# Reading the interface between a nanobody and an inhibitor I9 domain

The starting design is a 114-residue nanobody (VHH) modelled against the β-strands and neighbouring loops of an inhibitor I9 domain-containing protein from Hanseniaspora. Every complex described here is a computer model, and every binding outcome is a prediction drawn from it rather than a measurement.

Target sequence, possibly one domain of the protein: MSFAANDFKTILLTFKDSSAAETFKKQASKLNGEIVHEYSLIKGLAVKVPKSLNLDSLKDNKDHGIVHVEEDQEVKTST

Starting nanobody: QVQLVESGGGLVQAGGSLRLSCAASGSISRFLLSGWYRQAPGKQRELVAAIYSGGRIDYADSVKGRFTLSRDNAKNTVYLQMNSLKPEDTAVYYCNVLSSGVYWGQGTQVTVSS

Predicted structure:
Amino acid sequence: MSFAANDFKTILLTFKDSSAAETFKKQASKLNGEIVHEYSLIKGLAVKVPKSLNLDSLKDNKDHGIVHVEEDQEVKTST
Amino acid sequence: QVQLVESGGGLVQAGGSLRLSCAASGSISRFLLSGWYRQAPGKQRELVAAIYSGGRIDYADSVKGRFTLSRDNAKNTVYLQMNSLKPEDTAVYYCNVLSSGVYWGQGTQVTVSS
Repeated sequence: MSFAANDFKTILLTFKDSSAAETFKKQASKLNGEIVHEYSLIKGLAVKVPKSLNLDSLKDNKDHGIVHVEEDQEVKTST
Repeated sequence: QVQLVESGGGLVQAGGSLRLSCAASGSISRFLLSGWYRQAPGKQRELVAAIYSGGRIDYADSVKGRFTLSRDNAKNTVYLQMNSLKPEDTAVYYCNVLSSGVYWGQGTQVTVSS
């Protein structure tokens, strides 16, 4: 049981509709994800996910209805 | 940690305009999402407008066509231009950002008199 909280990152997922967002909320724990905030107006979820999570696989799964994934694009200031 | 400072609120007559500013301080150079929420007395806080890291912007239906959100990345500041204000826009407006966590400003009062 490793764990470090530092093995996680926050991403923002935007969905095609509210139904897709709600469905993803119910499945988030199966991806070891934690919903940090729900942005209902934008059909978005801020989710804390393992850094190891393959975001391309997440984007490519059309059953999720994800239209955008925003992730930290910080300039390297803490290498 | 991120600190957010809102400014630009005040009292204005219906039909008038105000511009809100939210300046971030701290070491964050980029946000995943930033924008404005508002809360009227006795109501739940609701999203007004949000801008994503890539520049796309979403608005609440009740403000579309009247409010414009913009962002100055060099200053870590978001602006909300509010035109054609209505008494229903009266609320405390809160800046919100998402980076490594969710951060909120202290709020700025907007009061629109009829």

Numbering runs sequentially along each chain rather than following an antibody scheme, and residues belong to the binder unless marked as the target's.

In CDR1, L32 rests on target T10 and E70 through D72, and L33 on target L12 and Y39. In CDR2, Y52 covers target L12, I42 and E70, while S53 hydrogen-bonds to that glutamate. CDR3 sets L98 against target L12, Y39 and A46, and framework residues Y37 and L47 meet target Y39 and L41, respectively.

Each candidate is built from and compared with the reference, the best design so far.

## The CDR2 flank and the CDR3 contacts

What does R56→S do in CDR2? It is predicted to be damaging. The arginine only grazes target T14 and H68, yet with serine the model cannot place the binder reliably. Those light contacts do not explain the loss, though a positive charge near target E70 may matter.

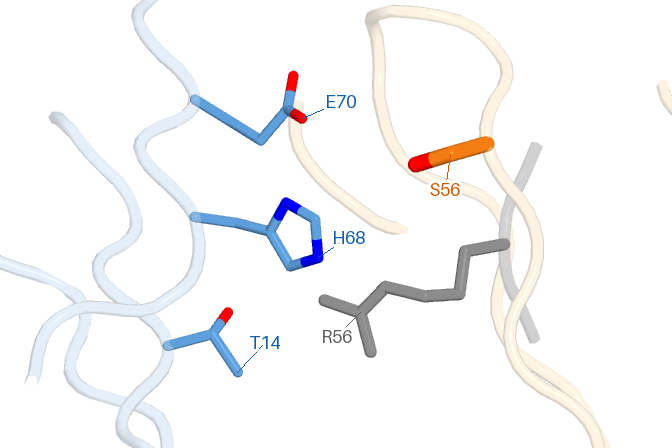
R56→S near target T14, H68 and E70, with the old side chain gray, the new one orange and target residues blue. The close-ups each come from a single predicted structure, whose polar contacts are dashed; only those that persist from model to model count as bonds in the text.

How does R56→L/S100→D fare? It scores below the reference, with no dependable pose. Leucine removes the arginine's charge, while aspartate adds a negative one in CDR3, where the S100 backbone bonds to target T10. Either edit could be responsible.

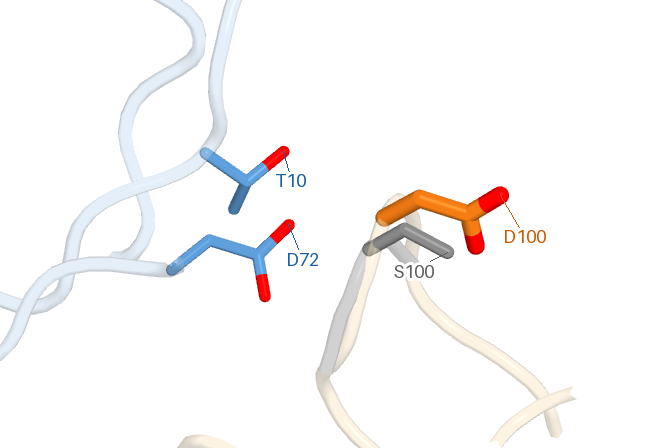
S100→D with target T10 and D72.

What comes of N96→S/L98→A in CDR3? The result is a predicted loss, and the binder's placement becomes uncertain. N96 hydrogen-bonds to target Y39, and L98 lies against target L12, Y39 and A46. The shorter replacements may fail to reach these partners.

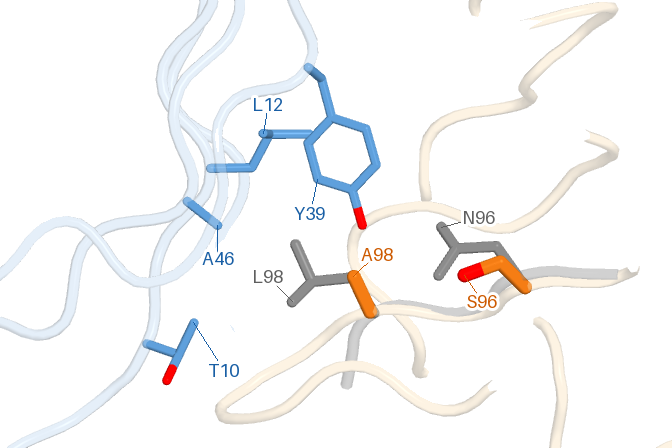
N96→S/L98→A laid onto the earlier design's pose, with target T10, L12, Y39 and A46.

And D58→R/L98→Y? This pair is predicted to be damaging and yields no trustworthy complex. Arginine reverses the charge of the CDR2 residue touching target I42. Tyrosine may be too bulky for the leucine's space, though the effects cannot be separated.

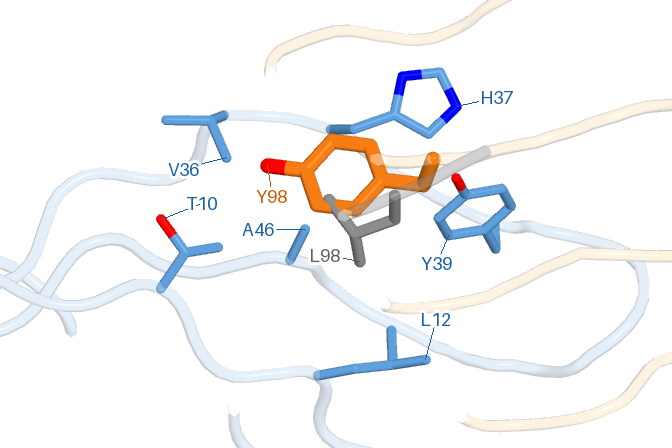
L98→Y among target T10, L12, V36, H37, Y39 and A46.

Where does R56→S/S100→G land? It scores below the reference, without a settled binding position. Glycine can still make a backbone bond like the one to target T10, but it loosens the chain. Since R56→S is unfavourable alone, little can be concluded about the glycine.

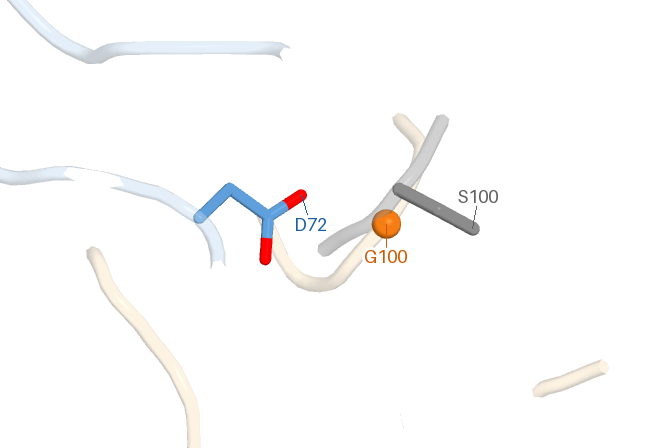
S100→G beside target D72.

What follows from G54→N/N96→H? It brings a predicted gain and becomes the reference. H96 keeps the hydrogen bond to target Y39 and also packs against it, plausibly because one ring offers the other a broad surface. In CDR2, G54 only skims target E70, N54 has no lasting contact, and Y52 stops touching that glutamate. The contacts point to the histidine, but neither edit is tested alone.

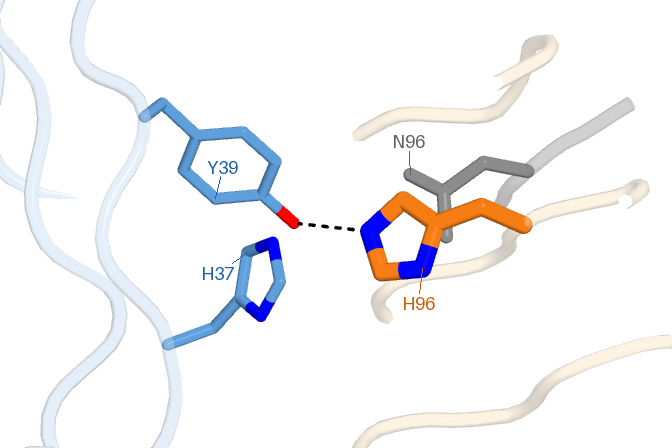
N96→H with target H37 and Y39.

## CDR3 and CDR1 along the target's strands

How does S100→T compare? It is predicted to be tolerated, and the reference stays. The bond to target T10 comes from the backbone and persists with threonine, a similarly small hydroxyl-bearing residue.

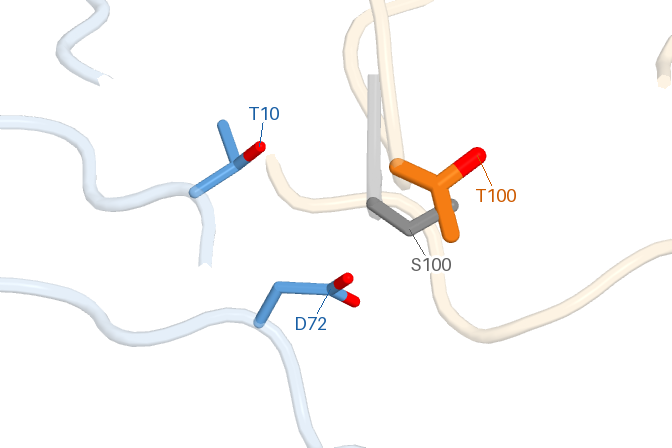
S100→T near target T10 and D72.

What about G101→E, next along CDR3? It scores level with the reference and is not kept. Glycine merely brushes target T10, whereas glutamate forms a salt bridge with target K48. An exposed ion pair may earn little because water already satisfies both charges.

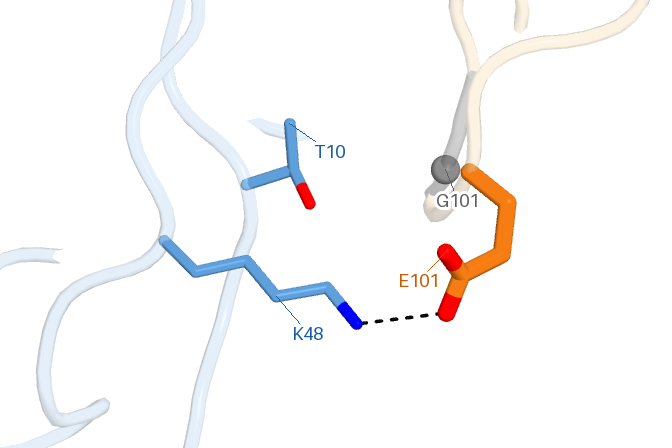
G101→E with target T10 and K48.

What is the effect of L32→G/S99→N? The predicted loss is large, and no reliable pose remains. In the reference, L32 spans target T10, I11, E70, E71 and D72, while S99 in CDR3 hardly meets target T10 and D72. Removing so central a side chain is the likelier cause, although the asparagine may contribute.

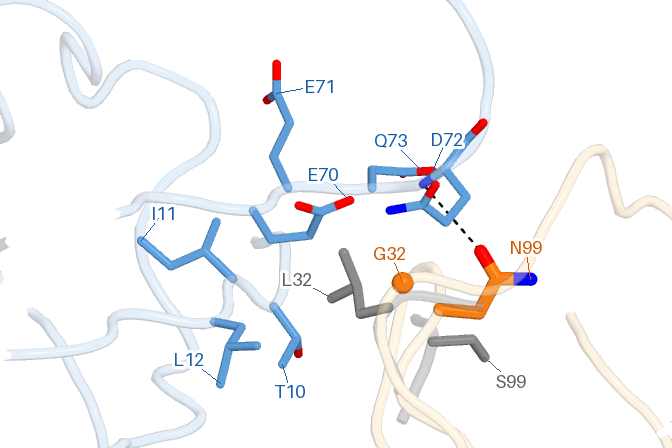
L32→G/S99→N amid target T10, I11, L12, E70, E71, D72 and Q73.

How does Y59→M/L98→V turn out? It scores far below the reference, and the model cannot settle on a complex. Y59 in CDR2 only grazes target L41, but L98 nestles among target T10, L12, Y39 and A46. Valine is shorter and branches closer to the backbone, so hydrophobicity without leucine's shape may not suffice.

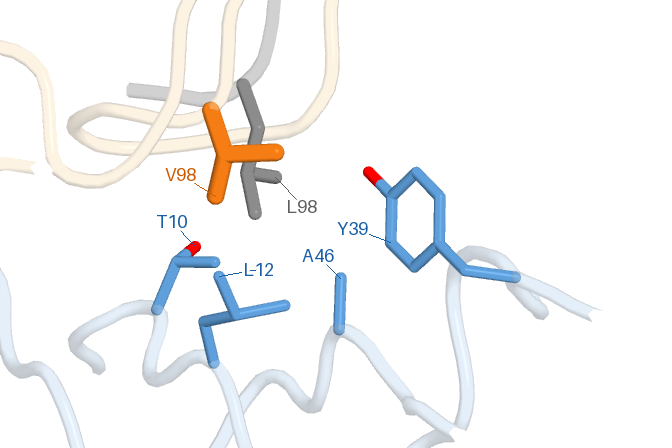
L98→V with target T10, L12, Y39 and A46.

What happens with L33→F/S100→N? It is predicted to be severely damaging, leaving the pose unresolved. Phenylalanine may crowd target Y39, on which L33 rests. Asparagine could also disturb the backbone bond from position 100 to target T10.

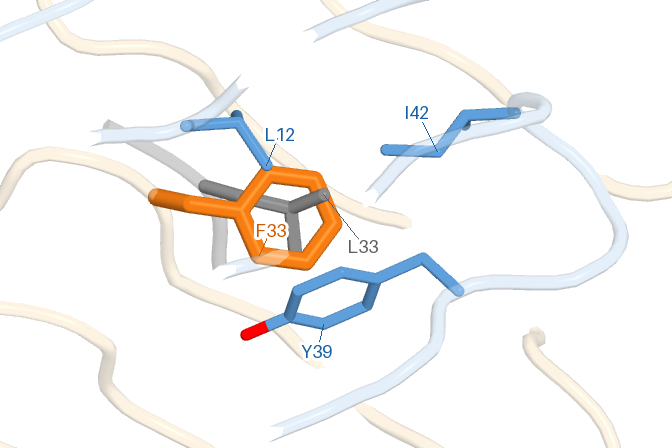
L33→F near target L12, Y39 and I42.

Where does S53→A/G101→K stand? It is predicted to be tolerated, leaving the reference unchanged. Alanine gives up serine's hydrogen bond to target E70 and retains only a faint contact. Lysine finds no steady partner where glycine brushes target T10. The serine's bond seems dispensable in this design.

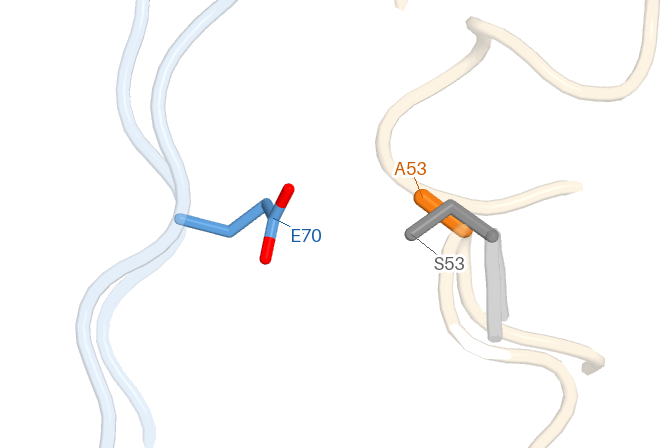
S53→A beside target E70.

What does V102→S do in CDR3? It gives a large predicted loss, with no dependable placement. Valine packs against target V36 and H37, and a smaller, polar serine probably cannot supply that nonpolar cover. As a lone edit, it ties the loss to this position.

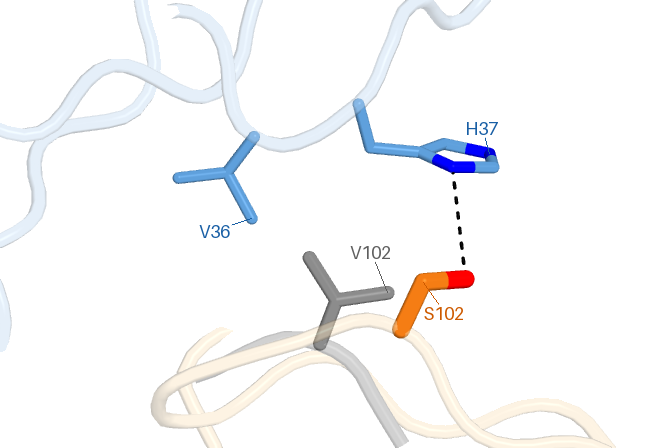
V102→S with target V36 and H37.

## CDR2 and its surroundings

How does Y52→T/G101→D fare? It is predicted to be advantageous and is carried forward. Threonine only skims target L12 and I42, which tyrosine covers, and aspartate lightly touches target T10 and K48. Elsewhere, R30 in CDR1 gains a salt bridge with target E70, and D58 reaches target L41. Removing the ring may let the binder settle differently, but neither edit can be credited alone.

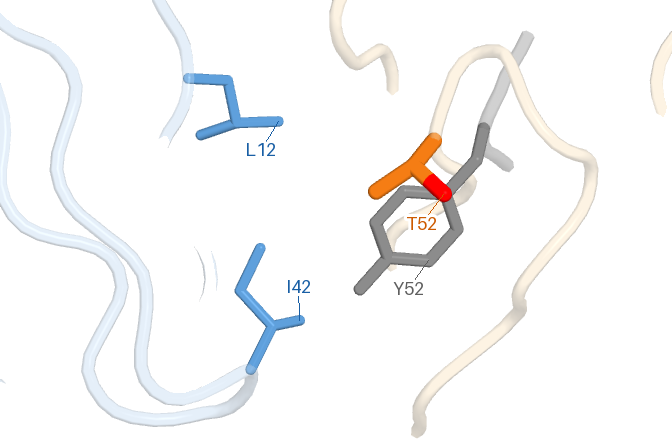
Y52→T with target L12 and I42.

What comes of D58→A? It scores above the reference and replaces it. Aspartate lies against target L41 and I42, while alanine keeps only the former. Removing a charge from this hydrophobic loop plausibly lets CDR2 seat better. The R30 salt bridge disappears, but target E70 gains hydrogen bonds from T52 and the backbones of S53 and N54.

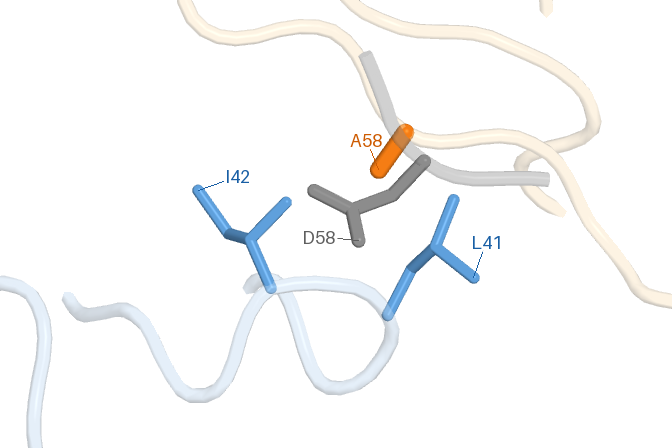
D58→A beside target L41 and I42.

And T52→L/N54→S? The outcome is a predicted loss. Leucine keeps target L12 and adds target I42, but lacks threonine's hydroxyl for target E70. S54 loses asparagine's packing and backbone bond to that glutamate. The S53 backbone bond goes too, as does R56's packing on target T14 and H68. The added nonpolar contact apparently cannot repay the polar ones.

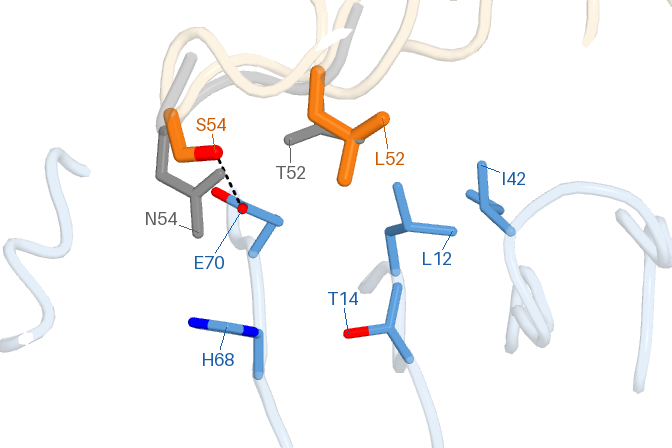
T52→L/N54→S among target L12, T14, I42, H68 and E70.

How does N54→G/V102→F compare? It scores below the reference. Glycine keeps the backbone bond to target E70 but not the packing, and the S53 backbone bond is lost. Phenylalanine leaves valine's place on target H37 and just brushes target V36, while H96 also loses target H37. Either weakened patch could account for the result.

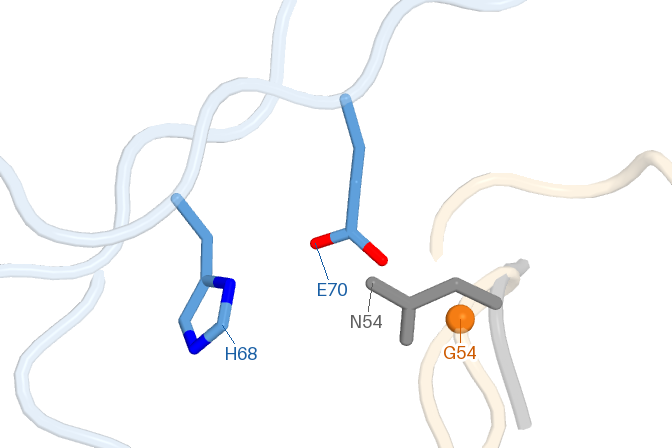
N54→G with target H68 and E70.

What follows from T52→L/H96→N? It is predicted to be damaging. Leucine touches target I42 instead of target L12, and the bonds to target E70 from position 52 and the S53 and N54 backbones vanish. Asparagine still hydrogen-bonds to target Y39 but lacks histidine's packing there and on target H37. New contact between L47 and target Y39 does not appear to compensate.

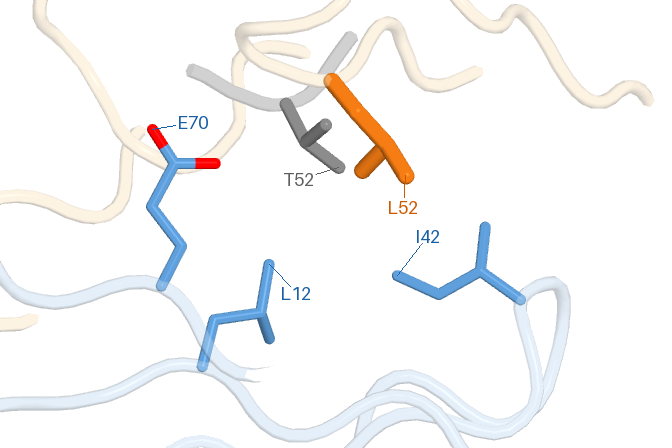
T52→L near target L12, I42 and E70.

What is the effect of R56→F/D101→P? It scores far below the reference. By now R56 hydrogen-bonds to target T14, packs on target T14 and H68, and forms a salt bridge with target E70. Phenylalanine trades all this for contact with target I42. Proline drops the salt bridge D101 now makes with target K48, and the T52 and S53 backbone bonds to target E70 also go. The arginine looks the greater loss, though proline may distort CDR3.

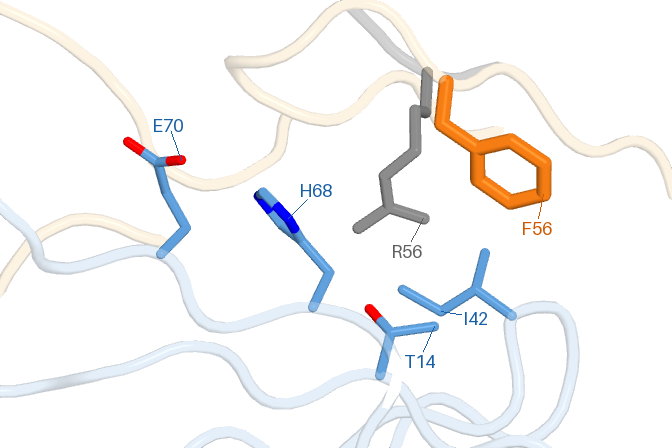
R56→F with target T14, I42, H68 and E70.

## The whole interface

The best design is the reference established by D58→A. It carries Y52→T/G54→N/D58→A/N96→H/G101→D and scores far above the start, with a confidently modelled interface.

Final nanobody: QVQLVESGGGLVQAGGSLRLSCAASGSISRFLLSGWYRQAPGKQRELVAAITSNGRIAYADSVKGRFTLSRDNAKNTVYLQMNSLKPEDTAVYYCHVLSSDVYWGQGTQVTVSS

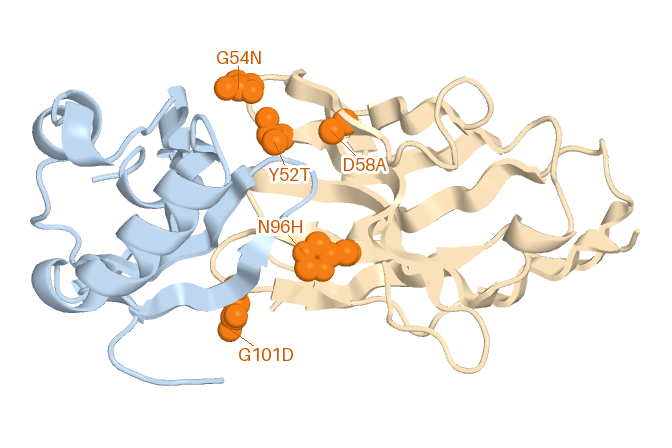
The whole final complex, with the target pale blue, the binder pale orange and side chains that differ from the start shown as orange spheres.

For this target, the predictions favor a nonpolar core bordered by polar contacts. L32 covers target T10, I11 and E70 through D72, while L33 and L98 cover target L12 and Y39. Every candidate replacing one of these leucines loses, though always alongside another edit. Target H37 and Y39 suit a compact hydrophobe at 102 and a hydrogen-bonding ring such as histidine at 96.

Around target E70, the predictions favor hydrogen-bond donors and positive charge: threonine at 52, the backbone at 53 and 54, and arginine at 56. Position 58 does better small and uncharged beside target L41. Position 100 accepts serine or threonine, and 101 takes either charge, so its salt bridge with target K48 appears optional.

The predictions argue against resizing the core leucines, putting serine at 102, removing R56, or trading hydrogen bonds to target E70 for hydrophobic bulk.